User: How can an antibody grip a surface crowded with carboxylates, which are costly to pull out of water? My target is a GIY-YIG nuclease family protein from Neisseriaceae, and my binder is an Fv.

Target sequence: MSYENILLAVDTLVRSPAVDYYLIGITRDVKGRRASYNSKAIGCKLFYILETDLDADSAIEMEERLFNEVTSNKQRLLYKKYNTLKRDNSHRASFGGRKGEDSNYSVYMAVWVKED

Starting Fv: VH: QVQLQQSRAELARPGASVKMSCKASGYDFTKKTMQWVKQRPGQALEWIGYISPLLDSTKNNQKFKDKATLTADKSSSTAYMQLSSLTSDDSAVYYCARSNGDGFYWGQGTTLTVSS VL: DIVLTQSPAILSVTPGDSVSLSCRASQSVGNHLHWYQQRSHESPRLLITYANKLESGIPSRFSGNGSGTDFTLNINSVETEDFGMYFCQQGDYLPLTFGGGTKLEIK

The two are predicted to dock like this:
């Protein structure tokens, strides 16, 4: 999937009035990361996989580019609905060091929905 | 099976430019960075840089920033390196290599000979 | 740039001998150190990743150890197909860098 299509998918989801807030991250362990966000303490209802099977450099750069884009304009829903703590402290949901391993990185979007 | 097929050996004159290719198969070309490495006899291998086809972005070793230009064509799953302003110091074997969690998968190399 | 210094530059052995090849980094690279074999007229072949993880399809006579700045590639009972060049590579810092190599040759 192209970067532009990934960004379009994020924007489309964020525009839904059912979405309260979201964040973007990377992981080599989709099942573990999904389970962590779906815990009662965190309460994340939805977990979308935006891209799979990336090497570390591609995943790190993708996370950085997406974060910079979605936080680039304070008037956009992309900015307003981004997880406030992460957004305001320039922290991304995950951190990848400089790699020497081509591992199975995925880019994900965690979404909190408004209460019924 | 992952395969990287590099273009034929090149013979060039000083001051010219050459463009060599690396055609990838057996994986999704967009999901891994493509690395380029220079090998001269009796010298250490030198990392030239990489391209991310997904992000259409490059990282270059500063030593090669004015020498090598990295591009990719997603429709043909082919990475390219153009070397400019050739000198005898550019005579070497050039490898493409795909990033992998287990290290790199290497192409067979393209020999460049620069002679007057 | 991280300098990787390999020693010895040339190692002459008889098949059946056991050998150790050294790679020393100018600063810590953690475990981000990989080993390659290059036979004459061939491209490099990955042997070991992350200091000590044996690549699939590589004979068990190859092993690696070390962390930080000092790394070793071991070949237990050298076979005739093992002669060639051996390189280390660090993946922790850009630019990626390689050692100068150790040539393993028949005595």
């Amino acid at each position: 999937m192209s970067y532009e299509n990934i960004l379009l998918a994020v924007d489309t989801l964020v525009r839904s009035p059912a979405v309260d807030y979201y964040l973007i991250g990377i992981t080599r362990d989709v099942k573990g990361r999904r389970a962590s966000y779906n815990s009662k303490a965190i309460g994340c209802k939805l977990f979308y996989i935006l891209e799979t099977d990336l090497d570390a450099d591609s995943a790190i750069e993708m996370e950085e580019r997406l974060f910079n884009e979605v936080t680039s304009n304070k008037q956009r829903l992309l900015y307003k609905k981004y997880n406030t703590l992460k957004r305001d402290n320039s922290h991304r949901a995950s951190f990848g060091g400089r790699k020497g391993e081509d591992s199975n990185y995925s880019v994900y979007m965690a979404v909190w929905v408004k209460e019924d | 099976q992952v395969q990287l097929q590099q273009s034929r050996a090149e013979l060039a004159r000083p001051g010219a430019s050459v463009k060599m290719s690396c055609k990838a198969s057996g994986y999704d070309f967009t999901k891994k960075t493509m690395q380029w490495v220079k090998q001269r006899p009796g010298q250490a291998l030198e990392w030239i840089g990489y391209i991310s086809p997904l992000l259409d972005s490059t990282k270059n070793n500063q030593k090669f920033k004015d020498k090598a230009t990295l591009t990719a064509d997603k429709s043909s799953s082919t990475a390219y390196m153009q070397l400019s302003s050739l000198t005898s110091d550019d005579s070497a074997v050039y490898y493409c290599a795909r990033s992998n969690g287990d290290g790199f998968y290497w192409g067979q190399g393209t020999t460049l000979t620069v002679s007057s | 740039d991280i300098v990787l210094t390999q020693s010895p530059a040339i190692l002459s052995v008889t098949p059946g001998d056991s050998v150790s090849l050294s790679c020393r980094a100018s600063q810590s690279v953690g475990n981000h150190l990989h080993w390659y074999q290059q036979r004459s007229h061939e491209s490099p072949r990955l042997l070991i990743t992350y200091a000590n993880k044996l690549e699939s399809g590589i004979p068990s006579r190859f092993s690696g150890n070390g962390s930080g700045t000092d790394f070793t590639l071991n070949i237990n009972s050298v076979e005739t197909e093992d002669f060639g060049m051996y390189f280390c590579q660090q993946g922790d810092y850009l630019p990626l860098t390689f050692g100068g190599g150790t040539k393993l040759e028949i005595k």

Advisor: Buried carboxylates generally need hydrogen-bond donors or positive charges, while nonpolar patches between them need a close fit. Every structure and binding effect here is a computational judgement from a modelled interface, not a measurement. H: and L: mark the binder's heavy and light chains, and target residues have no prefix. Numbering is sequential along each chain.

User: The first candidate combines H:T33S, H:S52A and H:L54I. In the starting model, H:Thr33 in CDR-H1 hydrogen-bonds to Asp55. In CDR-H2, H:Ser52 grazes Ser58 and H:Leu54 rests against Leu54 and Met62. Is this combination bad news for binding?

Advisor: No, it is predicted to be good news, and it becomes the baseline. H:Ser33 bonds to both Asp55 and Asp57, H:Ala52 settles against Ser58, and H:Ile54 meets Glu51 and Met62. H:Gln35 gains a hydrogen bond to Asp57, and H:Tyr50 and H:Lys59 engage Glu61, though L:Tyr50 leaves Gly100. Better pairing of the acids may explain the gain, but no single mutation can take credit.

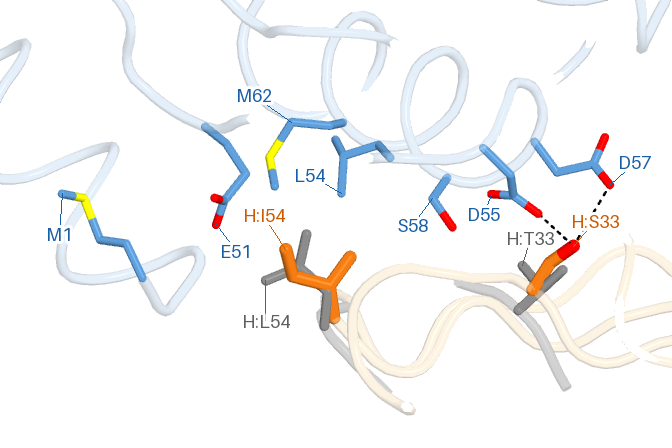
H:L54I and H:T33S near Glu51, Asp55, Asp57 and Met62, with old side chains gray, new ones orange and target residues blue. Only one of the repeated predictions is pictured each time, with dashes for its possible hydrogen bonds; the discussion ignores those that don't recur across predictions.

User: H:Leu55 in CDR-H2 sits among Tyr3, Glu61, Met62 and Arg65, its backbone hydrogen-bonded to Arg65. How does H:L55Y compare with the baseline in affinity?

Advisor: It falls short in the prediction and is dropped. Tyrosine loses the Glu61 contact and the backbone bond, the binder shifts, and H:Ile54 leaves Met62. The ring is probably too bulky for this spot.

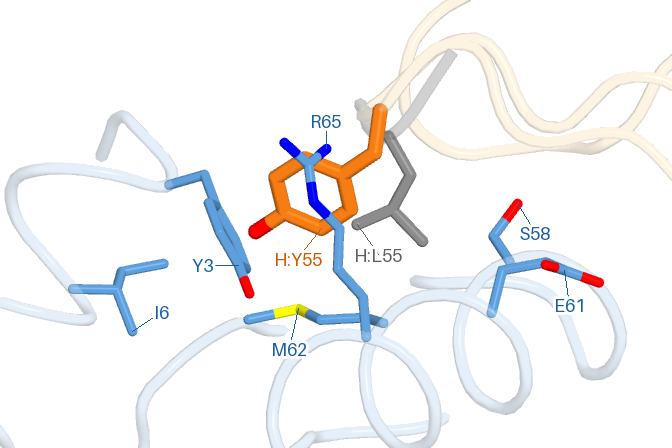
H:L55Y among Tyr3, Glu61, Met62 and Arg65.

User: H:Ser33 bonds to Asp55 and Asp57, H:Ile54 contacts Glu51 and Met62, and L:Tyr93 in CDR-L3 brushes Gly96 and Lys99. Does a candidate with H:S33N, H:I54P and L:Y93R hold on more tightly?

Advisor: Seemingly not; its predicted grip loosens greatly, so the baseline stays. The complex cannot be modelled reliably, leaving no contacts to interpret. Proline might distort CDR-H2, but any of these mutations could be responsible.

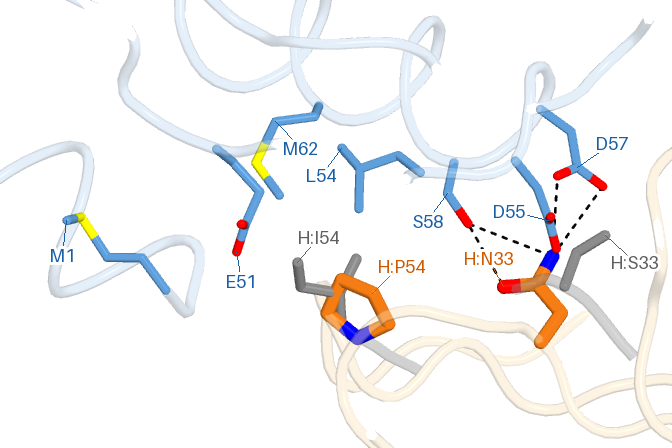
H:I54P and H:S33N near Glu51, Asp55, Asp57 and Met62.

User: H:S33Q and L:Y93E replace that same aspartate-binding serine and lightly engaged tyrosine. Does the pair favor binding or disfavor it?

Advisor: It disfavors modelled binding and is set aside. H:Gln33 keeps the backbone bond to Asp55 but loses the side-chain bonds to both aspartates, while L:Glu93 finds no lasting partner. H:Gln35 and H:Tyr50 also lose their bonds to Asp57 and Glu61, although H:Ile54 reaches Met1 and Tyr3. The longer glutamine may disrupt the polar network, though its effect is not isolated.

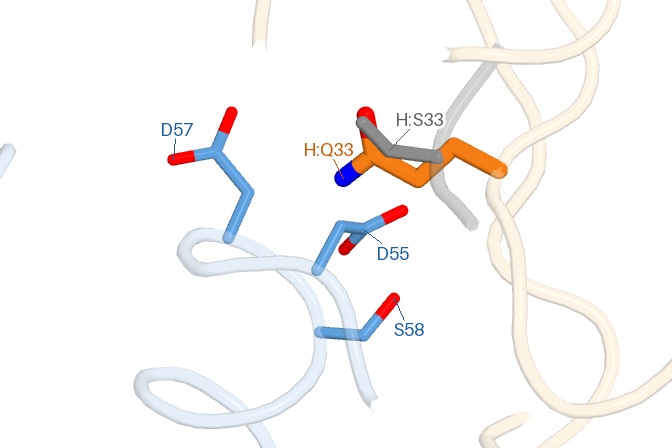
H:S33Q beside Asp55, Asp57 and Ser58.

User: H:S33Y, H:L55F and H:F104W change that serine, the leucine against Met62 and its neighbors, and a CDR-H3 phenylalanine with no stable target contact. Would you expect them to loosen the hold?

Advisor: Yes, it is predicted to loosen sharply, and none is kept. No dependable bound arrangement emerges. Crowding by the new rings at H:33 and H:55 is plausible, but there are no contacts to confirm it.

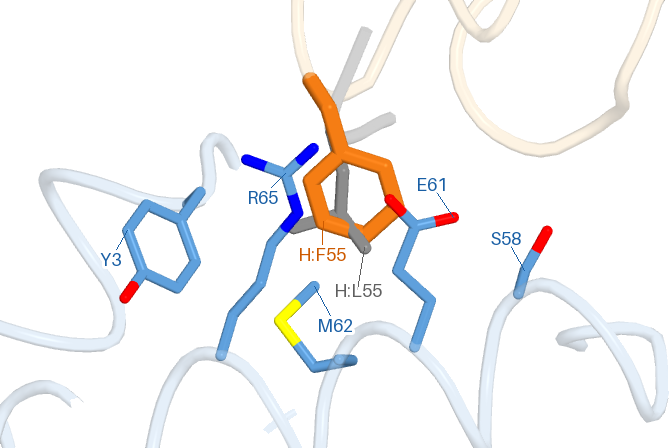
H:L55F among Tyr3, Glu61, Met62 and Arg65.

User: L:Leu94 in CDR-L3 has no consistent partner on the target. Is L:L94K bad news for binding?

Advisor: No, the prediction is good news, and the lysine joins the baseline. It forms a salt bridge with Asp57, and H:Lys32 gains a hydrogen bond to Asn104. Giving Asp57 a countercharge apparently outweighs losing the H:Ser33 bond to Asp57 and the H:Lys59 bridge to Glu61.

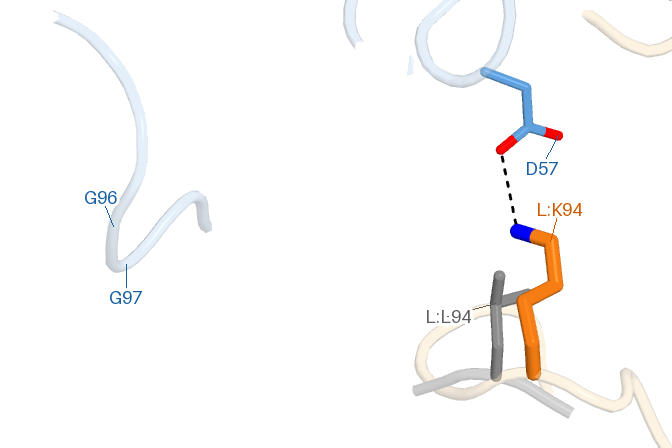
L:L94K near Asp57, Gly96 and Gly97.

User: In CDR-H2, H:Tyr50 lies against Asp57 and Glu61 and hydrogen-bonds to the latter, which H:Lys59 now only skims. How does H:Y50G with H:K59R compare with the baseline?

Advisor: Its computed affinity falls short, so both are discarded. H:Arg59 forms salt bridges with Glu61 and Glu64, but H:Gly50 loses touch with the target. The new charge pairs probably cannot replace the tyrosine's packing and hydrogen bond.

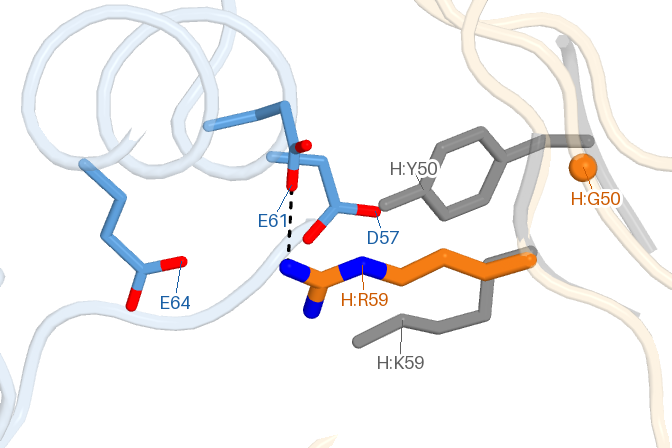
H:Y50G and H:K59R beside Asp57, Glu61 and Glu64.

User: H:Leu55 still touches Tyr3, Glu61, Met62 and Arg65. Does the H:L55V candidate hold on more tightly?

Advisor: Seemingly yes, by prediction, and it becomes the baseline. Valine keeps those contacts and the backbone bond to Arg65. H:Ala52 and H:Ser57 now press against Glu61, and the H:Ser33 backbone bonds to Ser58. The shorter side chain likely lets these loops settle closer to the target's helix.

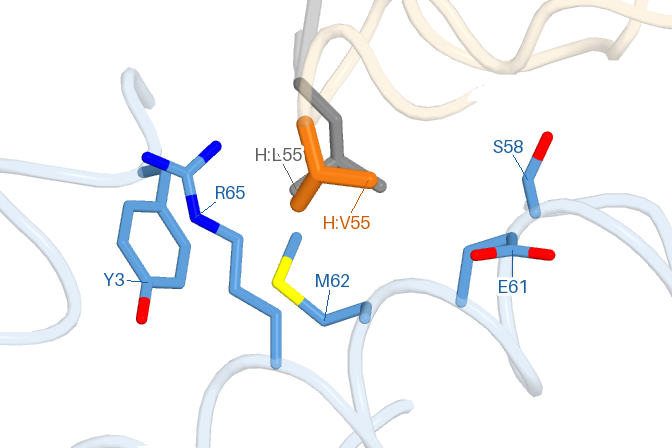
H:L55V among Tyr3, Ser58, Glu61, Met62 and Arg65.

User: L:Tyr50 in CDR-L2 only grazes Lys99, as L:Gly91 in CDR-L3 does Arg98. Do L:Y50F and L:G91I together favor binding or disfavor it?

Advisor: Neither, the prediction suggests, so the baseline stands. L:Phe50 leans on Lys99 and Gly100, while L:Ile91 makes no persistent contact. The effects may be small, or they may cancel.

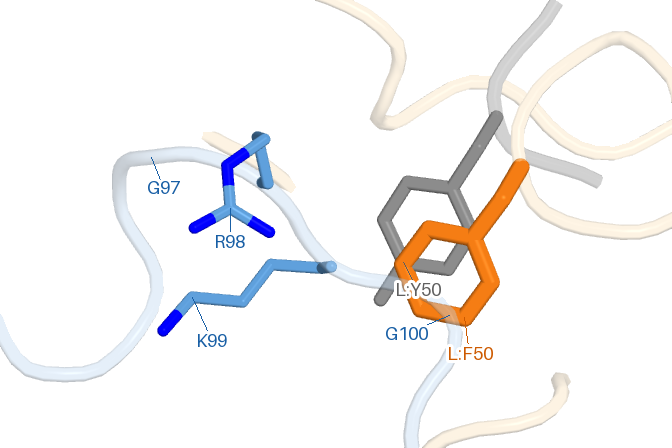
L:Y50F beside Gly97, Arg98, Lys99 and Gly100.

User: H:Ser99 in CDR-H3 rests against Asp55. Would you expect H:S99Q to loosen the hold?

Advisor: No, the modelled hold is about unchanged, and serine stays. Glutamine trades the Asp55 contact for a hydrogen bond to Asp57. That acid already has partners, so another may add little.

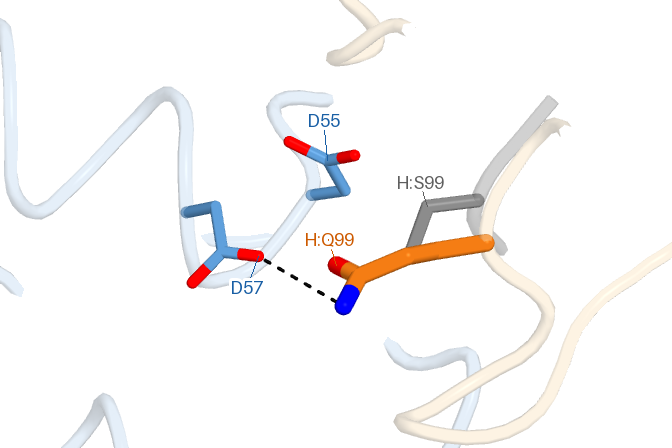
H:S99Q near Asp55 and Asp57.

User: H:Val55 nestles among Tyr3, Glu61, Met62 and Arg65. Is H:V55Y bad news for binding?

Advisor: Yes, it is predicted to be very bad news, and valine stays. Tyrosine keeps the backbone bond to Arg65 this time, but again loses Glu61, and H:Ile54 again parts from Met62. The repetition suggests that a large ring props this part of the interface open.

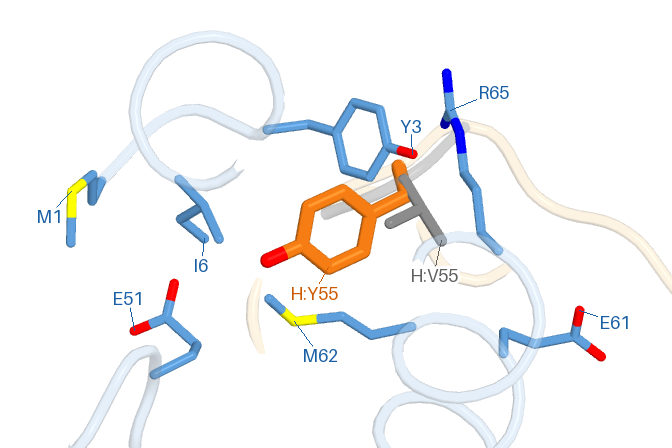
H:V55Y among Tyr3, Glu61, Met62 and Arg65.

User: H:Ser99 contacts Asp55, while L:Asp92 in CDR-L3 has no regular target contact. How does H:S99N with L:D92Y compare with the baseline?

Advisor: It outperforms the baseline in predicted affinity and replaces it. L:Tyr92 lies against Gly97 and Arg98 in a target loop. H:Asn99 only brushes Asp55 and Asp57, and H:Lys31 loses its backbone bond to Asp55. The added packing, and perhaps less negative charge near an acidic target, could explain the gain, but neither mutation is tested alone.

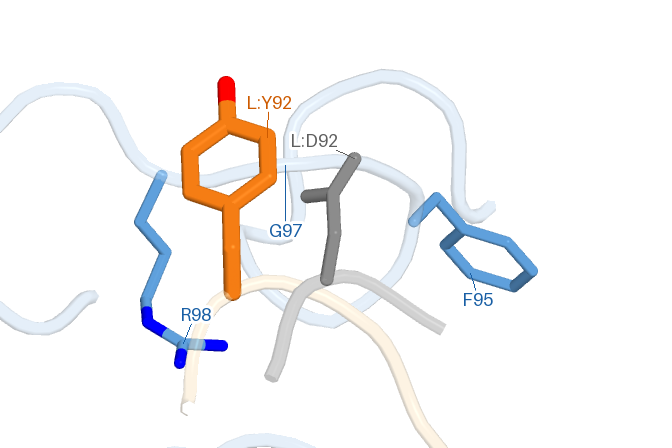
L:D92Y beside Phe95, Gly97 and Arg98.

User: L:Y92W enlarges the ring that touches Gly97 and Arg98. Does this candidate hold on more tightly?

Advisor: Seemingly not; its computed grip stays similar, and tyrosine remains. Tryptophan covers Arg98 and Lys99 instead, and L:His32 gains contact with Glu101. This loop appears to accommodate either ring.

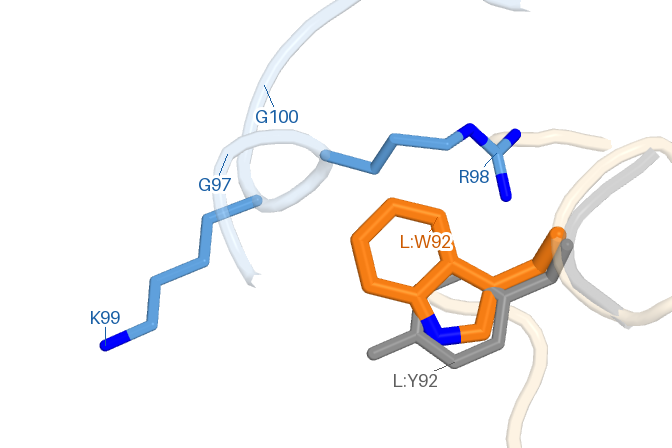
L:Y92W beside Gly97, Arg98, Lys99 and Gly100.

User: H:Ile54 touches Glu51 and Met62. Does the reversion H:I54L favor binding or disfavor it?

Advisor: Neither, it seems from the prediction, so isoleucine is retained. Leucine keeps Met62 but not Glu51, and L:Tyr92 slips off Arg98. Either isomer probably supplies enough nonpolar surface against the methionine.

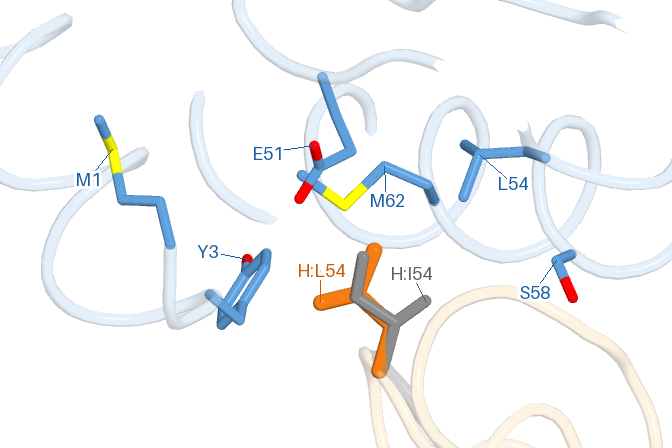
H:I54L near Glu51, Leu54 and Met62.

User: H:V55L restores leucine where valine meets Tyr3, Glu61, Met62 and Arg65. Would you expect it to loosen the hold?

Advisor: Yes, the predicted hold loosens, so valine is kept. Leucine touches the same residues, and H:Ser57 gains a hydrogen bond to Glu61. However, the H:Ser33 backbone bond to Ser58 disappears, as does the packing of H:Ala52 and H:Ser57 against Glu61. Those are the contacts that arrive with valine, which supports the idea that its smaller size helps its neighbors fit.

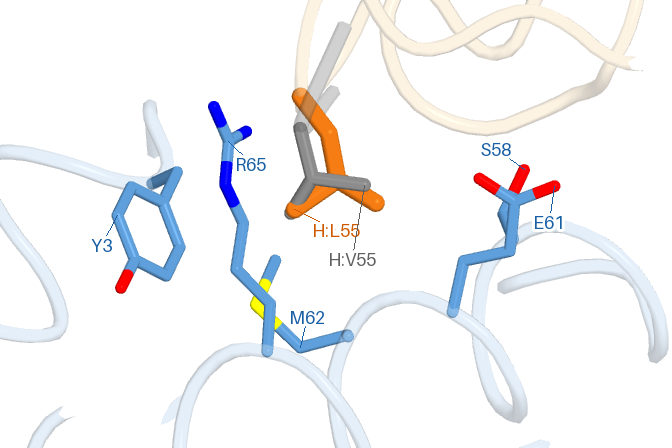
H:V55L among Tyr3, Ser58, Glu61, Met62 and Arg65.

User: Which design is best overall?

Advisor: The one carrying H:T33S, H:S52A, H:L54I, H:L55V, H:S99N, L:D92Y and L:L94K, which is predicted to bind far better than the starting Fv.

Final Fv: VH: QVQLQQSRAELARPGASVKMSCKASGYDFTKKSMQWVKQRPGQALEWIGYIAPIVDSTKNNQKFKDKATLTADKSSSTAYMQLSSLTSDDSAVYYCARNNGDGFYWGQGTTLTVSS VL: DIVLTQSPAILSVTPGDSVSLSCRASQSVGNHLHWYQQRSHESPRLLITYANKLESGIPSRFSGNGSGTDFTLNINSVETEDFGMYFCQQGYYKPLTFGGGTKLEIK

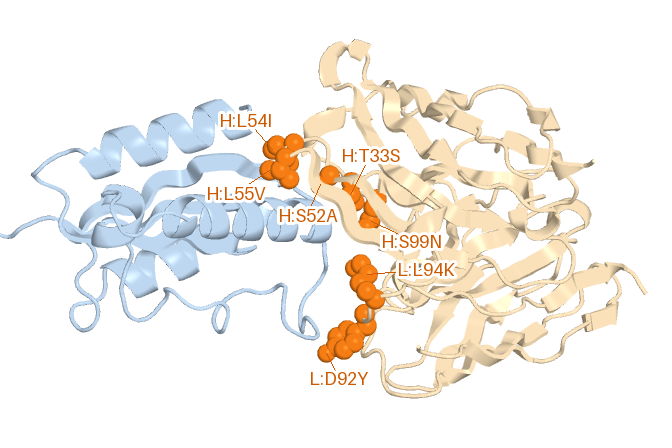
The whole final complex, with the target pale blue, the binder pale orange and side chains that differ from the start as orange spheres.

User: What does this target want from a binder?

Advisor: The predictions favor well-placed donors and positive charges along its acidic stretch. H:Lys31 and H:Lys32 pair with Glu51 and Asp53, and H:Gln35 bonds to Asp57, though none of these is varied. Small, polar H:Ser33 serves Asp55, L:Lys94 pairs with Asp57, and H:Tyr50 offers Glu61 both a ring and a hydroxyl.

Around Met62 they favor compact aliphatic side chains: valine over leucine at H:55, and isoleucine or leucine at H:54. Tyrosine and tryptophan do about equally well at L:92, against the loop around Arg98, while L:His32, L:Tyr50 and L:Lys53 engage Gly100 to Asp102.

The clearest thing to avoid is tyrosine at H:55. Phenylalanine there, bulkier replacements for H:Ser33, proline at H:54, glycine at H:50 and charges at L:93 are also suspect, though they appear only in combinations. Extra salt bridges do not guarantee better predicted binding, and seem most useful when the surrounding packing is preserved.